# Designing a minibinder against a fission yeast oligoribonuclease

A tryptophan on a β-strand offers its broad indole ring to any helix that lies across this site. It belongs to the exonuclease domain of the probable oligoribonuclease from Schizosaccharomyces pombe, the target of a 63-residue, three-helix minibinder. All structures and binding effects described here come from prediction rather than measurement.

Target sequence: VWIDCEMTGLEVGKHVLMEVAAIITDGNLRPVEEKFDAVIKLDEKQLSEMNDWCIEQHGKSGLTERCRQSNLTVKDVENQLLAYIKKYIPKKREALIAGNSVHADVRFLSVEMPKIIEHLHYRIIDVSTIKELAKRWCPDIPAYDKKGDHRALSDILESIG

Starting binder: MTRDQRLAAIAMEIVYGGLANDIDAALAELRRYVTDPEEYRRGSFLVAYYSMEDIMDIVRGRR

A model of the two together, with the target as the first chain:
């Protein structure tokens, strides 16, 4: 299960989950057609815990206002996410949690959505670990670019051919 | 351009050129461009890495 969380900050106990997105893939990285995304209702006290950077970033994206307008409690989102995961992976402790720097997401999920963590295997797949290995094993690779220059890559492949 | 840069370019083109979300197909395509065993191991790792970055783009709603 590939997960990405948005939080009001980095400190468990002070900060809280704002949004949880997930997608399920098999071992060949083929995603299911359905993806999960839910925004949690937050009050002004919870939102006030954000630092200036979070206030600006989540304000610009519209996430802060979506949290004010949401009708879903953290418990509602936990139950919806658990139902989504169980639809494809009903057996406990079978699916791994995966993401980028996902140890942070696991800390928040362990506190606020313990049913999710209880259903999943304890091992993780972290893309940040794979990135650090790529940098060390293939040190001359370019920084990740989100498909920004396919024409240049095509020219490179032709010159190799 | 270094060997690793060429392998990364090949891996990126395979993954982002249409074979994201299918590691088996991406690795079969990589075999067409890369026959040296050491280069294939490095390229396979990069295919996996770029495929995982693409999954995160899907989860984050970037595609």
């Amino acid at each position: 299960v590939w997960i990405d969380c948005e939080m009001t900050g980095l400190e468990v106990g002070k900060h809280v989950l704002m949004e949880v997105a997930a997608i399920i893939t098999d071992g060949n990285l083929r995603p299911v057609e359905e993806k999960f995304d839910a925004v949690i209702k937050l009050d002004e006290k919870q939102l006030s815990e954000m630092n200036d950077w979070c206030i600006e970033q989540h304000g610009k994206s519209g996430l802060t206002e979506r949290c004010r307008q949401s009708n879903l409690t953290v418990k509602d989102v936990e139950n919806q996410l658990l139902a989504y995961i169980k639809k494809y992976i009903p057996k406990k402790r079978e699916a791994l949690i995966a993401g980028n720097s996902v140890h942070a997401d696991v800390r928040f999920l362990s506190v606020e959505m313990p049913k999710i963590i209880e259903h999943l295997h304890y091992r993780i797949i972290d893309v940040s670990t794979i990135k650090e290995l790529a940098k060390r094993w293939c040190p001359d690779i370019p920084a990740y670019d989100k498909k920004g220059d396919h024409r240049a890559l095509s020219d490179i492949l032709e010159s190799i051919g | 351009m270094t060997r690793d840069q060429r392998l990364a370019a090949i891996a990126m083109e395979i993954v982002y050129g249409g074979l994201a979300n299918d590691i088996d197909a991406a690795l079969a395509e990589l075999r067409r461009y890369v026959t040296d065993p050491e280069e294939y191991r490095r390229g396979s790792f990069l295919v996996a890495y770029y495929s995982m970055e693409d999954i995160m783009d899907i989860v984050r709603g970037r595609r």

Binder helix 3 runs from target Trp137, past Ile130 and Val127, to that tryptophan, Trp2. Helix 1 meets the target between Cys138 and Ile160, and the start of helix 2 touches the target loop around Asn28. Each candidate is built on, and compared with, the baseline: the best design so far.

## Helix 1 and the flanks of helix 3

M1Q+R42K ranks about level with the baseline and is not kept. At the binder's N-terminus, methionine has no stable partner, whereas Gln1 touches target Ile156 and hydrogen-bonds to Ser159. On helix 3, Lys42 preserves arginine's hydrogen bond to the backbone of target Trp137 and adds contact with Cys138. Binder Gln5, however, loses a hydrogen bond, so gains and losses may cancel.

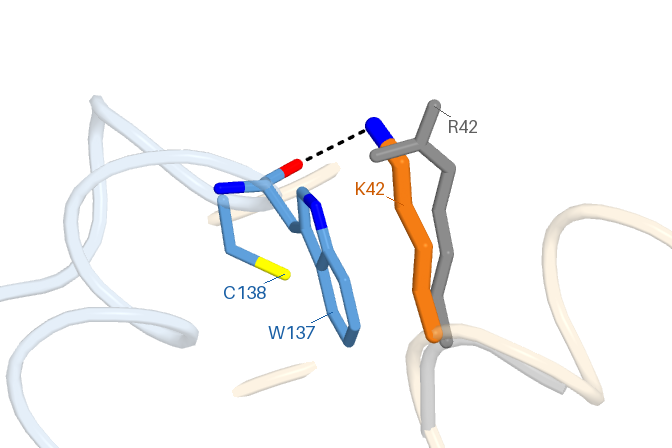
R42K beside target Trp137 and Cys138, with the old side chain in gray, the new one in orange and target residues in blue. Each close-up shows one of several predicted models, with close polar atoms joined by dashes; only those that persist from model to model count as bonds in the text.

A9F brings a large predicted loss. Ala9, on binder helix 1, rests against target Ile156, and with phenylalanine there the binder cannot be placed reliably. A rigid ring may be hard to fit where a methyl group sat.

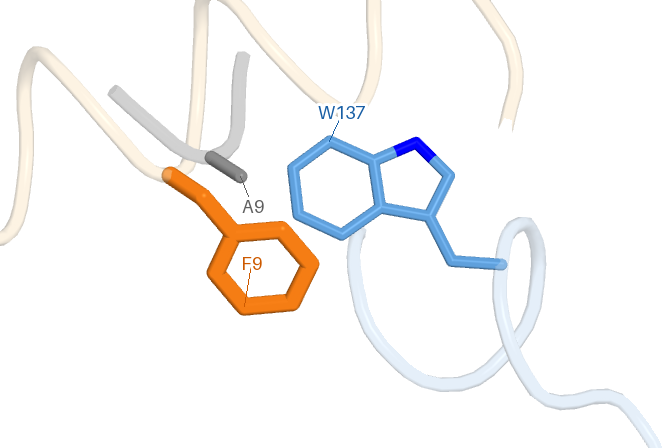
A9F with target Trp137, the old binder overlaid on the new pose.

M1V+S51F+I55F is predicted to bind more weakly. Binder Val1 reaches target Ile156 and Ile160. On helix 3, Phe51 lies against target Leu29, which serine only grazed, and Phe55 adds target Pro31 to isoleucine's partners, Trp2 and Thr25. Meanwhile binder Tyr16 loses its hydrogen bond to target Tyr144, suggesting that added bulk can unsettle another part of the interface.

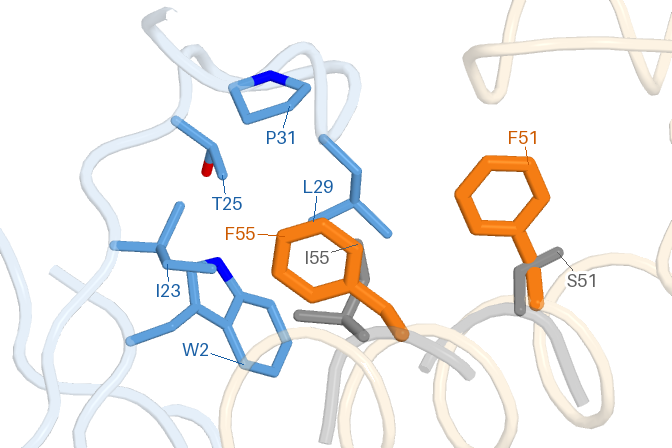
I55F and S51F among target Trp2, Thr25, Leu29 and Pro31.

D4N+A48L ranks slightly worse. On binder helix 1, Asn4 touches target Cys138 as aspartate did. On helix 3, Leu48 merely brushes target Leu29, where alanine had no lasting contact. The backbone-to-backbone hydrogen bond between binder Ile23 and target Asn28 disappears, as does the bond from binder Tyr16, which may explain the small cost.

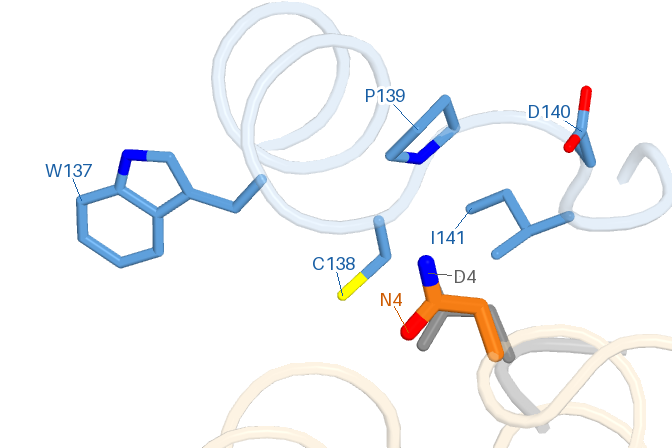
D4N beside target Trp137 through Ile141.

D4W+R6F+R60N is strongly disfavored by the calculation. In the baseline, binder Asp4 and Arg6 touch target Cys138 and Ile160 respectively, while Arg60, on helix 3, forms a salt bridge with the target's own Asp4. Neutral asparagine cannot supply that charge pair, and the new rings may crowd helix 1. No dependable pose emerges, and the effects cannot be separated.

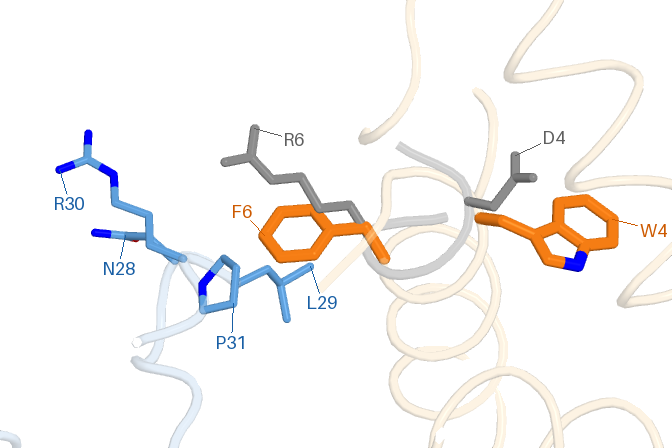
R6F and D4W with target Asn28 through Pro31, the old binder overlaid on the new pose.

R6I+Y16D ranks far worse. Both changes lie on binder helix 1, removing the arginine beside target Ile160 and the tyrosine that contacts target Tyr144, Lys147 and His150. Short, negative aspartate may be unable to reach those partners, but the binder's placement is too uncertain to tell, and either change could be responsible.

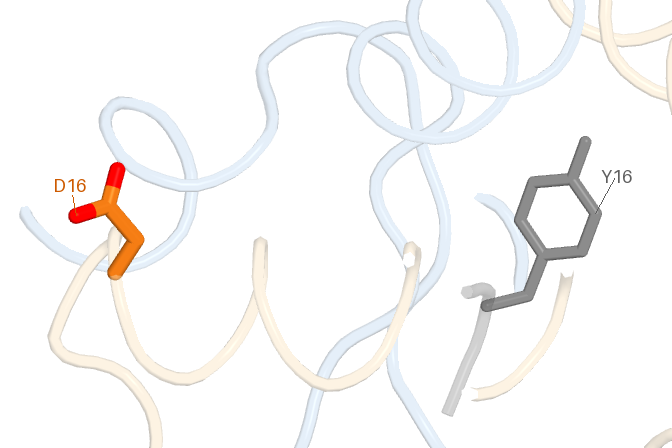
Y16D with the old binder overlaid on the new pose and no target residue near enough to draw.

## The target helix from Val127 to Trp137

G17S+Y49F leaves predicted binding essentially unchanged, so the starting design remains the baseline. Position 17 on binder helix 1 has no regular partner either way. On helix 3, Phe49 retains tyrosine's contacts with target Ile130 and Lys131 and adds Val127. The ring therefore seems to matter more than the hydroxyl.

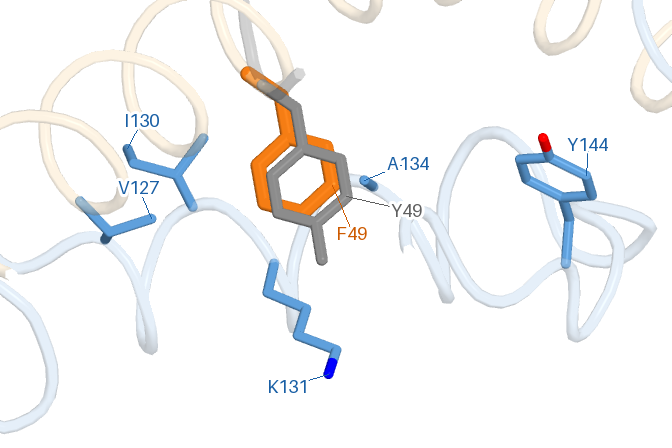
Y49F among target Val127, Ile130, Lys131 and Ala134.

F45L gives a slight predicted gain and enters the baseline. On binder helix 3, leucine keeps phenylalanine's contacts with target Leu133, Ala134 and Trp137 but gives up Ile130. Binder Met52 now reaches both that residue and target Ile125. A smaller hydrophobic side chain plausibly lets the helix settle more closely onto this nonpolar surface.

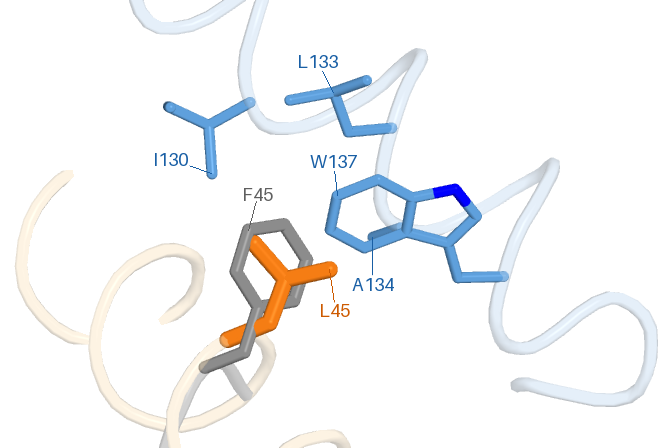
F45L against target Ile130, Leu133, Ala134 and Trp137.

## The rim of the interface

M1Q+A9E ranks about the same and is not carried forward. In this baseline, binder Met1 touches target Ile156 and Ile160, and Ala9 skims Leu157. Neither polar replacement holds a contact, but binder Met12 picks up target Ile156 and Leu157, perhaps compensating.

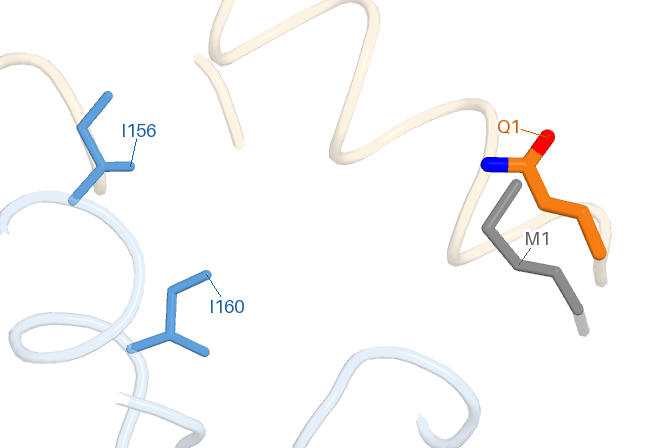
M1Q near target Ile156 and Ile160.

N21R+Y33R is predicted to bind more tightly, and both changes join F45L in the baseline. In the binder loop before helix 2, Asn21 scarcely meets target Arg30, and Arg21 puts a like charge near it. Position 33, on helix 2, has no persistent contact before or after. Binder Tyr49 gains target Ala134, but the contacts do not really explain the result.

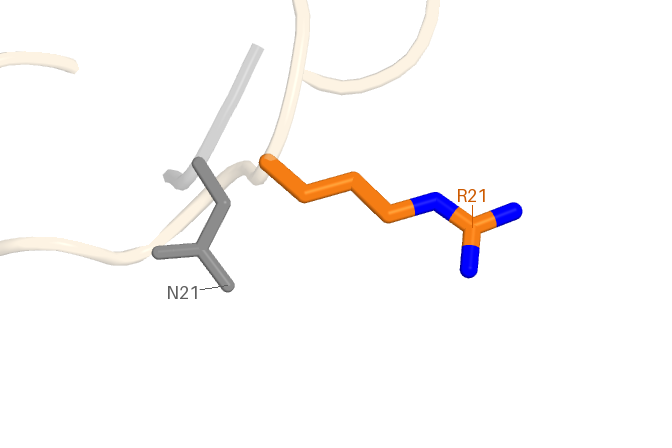
N21R, with no target residue close enough to be shown.

## The surface around Trp2

M52I produces a large predicted loss. Met52, on binder helix 3, spans target Trp2, Ile125, Val127 and Ile130, whereas isoleucine keeps only Trp2 and Val127. Both side chains are hydrophobic, so this isolated change points to shape. Flexible methionine probably reaches across the patch in a way that shorter, β-branched isoleucine cannot.

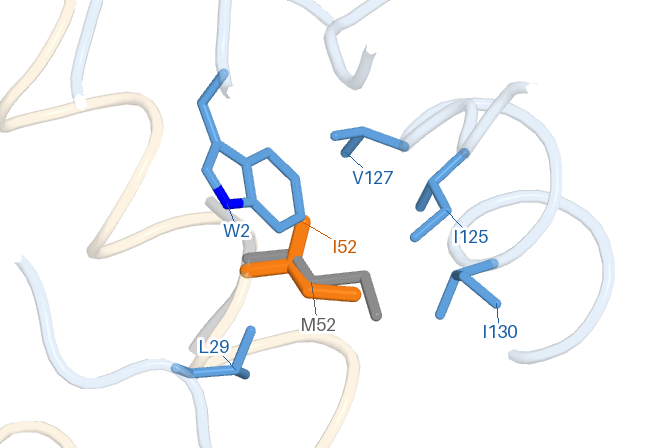
M52I among target Trp2, Ile125, Val127 and Ile130.

R42I+I55V probably ranks worse. Binder Ile42 has no side-chain donor for the hydrogen bond to the backbone of target Trp137, and it hardly reaches Cys138. Binder Val55 keeps target Trp2 and Thr25 but loses Leu29, which Ile55 touches in this baseline. Either shortening could loosen helix 3.

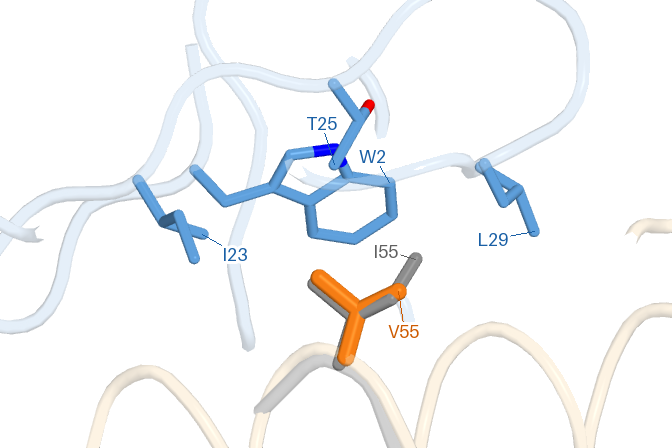
I55V near target Trp2, Ile23, Thr25 and Leu29.

D24S+G43A+I55R is probably disfavored by the calculation. On binder helix 2, Ser24 hydrogen-bonds to target Asn28 as aspartate did, and position 43 on helix 3 stays out of contact. Binder Arg55 retains isoleucine's partners, adds target Ile23 and hydrogen-bonds to the backbone of target Leu29. Partly burying a charge might cost more than these contacts return, although that change is not tested alone.

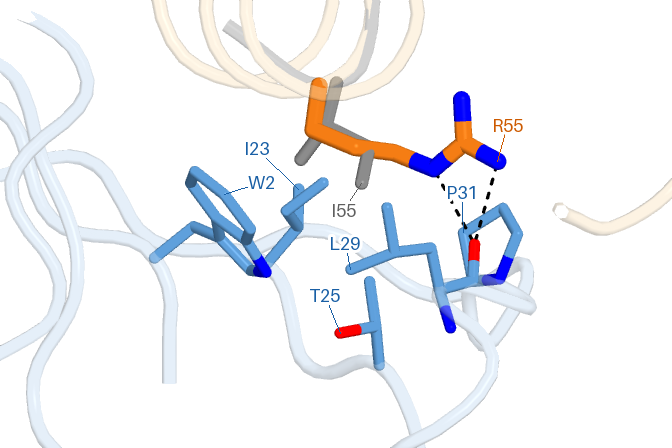
I55R among target Trp2, Ile23, Thr25 and Leu29.

## Helix 1 and the stretch from Tyr144 to Ile160

A9E alone gives a probable loss in predicted binding. Binder Ala9 has no stable partner in this baseline, and glutamate only grazes target Ile160. Farther away, binder Arg42 loses its hydrogen bond to target Trp137, and binder Leu45 loses target Leu133. Any cost seems indirect.

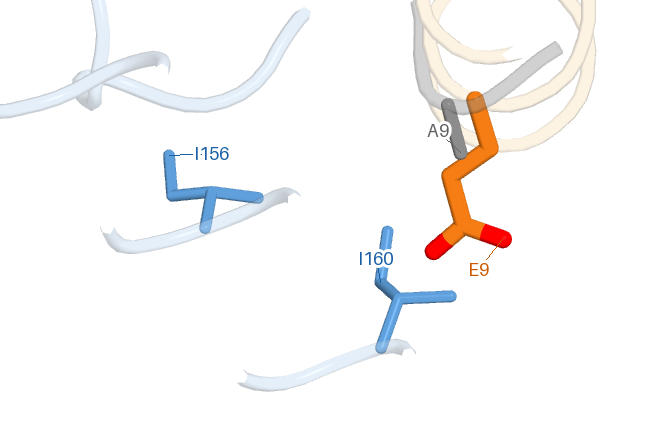
A9E near target Ile156 and Ile160.

A9E+Y16R+R42K ranks better and becomes the baseline. Binder Tyr16, by now resting only on target Leu153, gives way to an arginine that hydrogen-bonds to target Tyr144, and binder Met12 also gains contact with that ring. Binder Lys42 maintains arginine's contacts with target Trp137 and Cys138, while binder Glu9 has no steady partner. A long hydrogen-bond donor may suit position 16, but the gain can be assigned only to the combination.

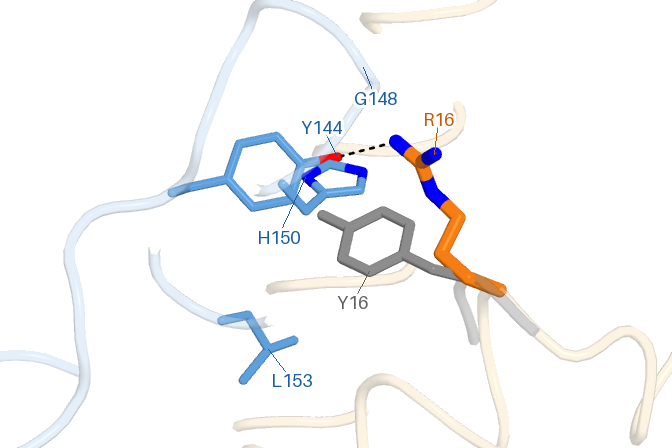
Y16R with target Tyr144, Gly148, His150 and Leu153.

## The interface as a whole

The best design carries A9E+Y16R+N21R+Y33R+R42K+F45L. It ranks far better than the start, and its interface is predicted with moderate confidence.

Final binder: MTRDQRLAEIAMEIVRGGLARDIDAALAELRRRVTDPEEYRKGSLLVAYYSMEDIMDIVRGRR

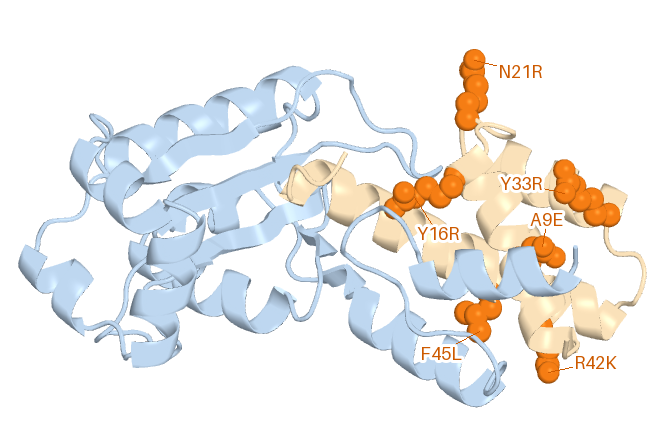
The final complex, with the target in pale blue, the binder in pale orange and side chains that differ from the start as orange spheres.

The predictions favor a binder whose helix 3 fits closely over the hydrophobic surface between target Trp2 and Trp137. Single changes give the clearest evidence: flexible methionine is strongly preferred to isoleucine at binder position 52, and leucine slightly to phenylalanine at 45. Either tyrosine or phenylalanine appears to serve at 49. Binder Ile55 and Val59 also cover target Trp2, and no candidate with a smaller, aromatic or charged residue at 55 improves on its baseline.

Around this core, the favored designs keep polar anchors. Binder position 42 offers lysine or arginine to the backbone of target Trp137, binder Arg16 reaches target Tyr144, and binder Arg60 pairs with target Asp4. Binder residues 22 to 24 hold the target's Asn28 to Arg30 loop. Arginines at binder positions 21 and 33 are favored together, for reasons that remain unclear.

The predictions argue against phenylalanine at binder position 9 and, less directly, against combinations that add aromatic bulk or shorten the side chains at 16, 42 and 60. On this target, they favor suitable shape and reach over simply adding contacts.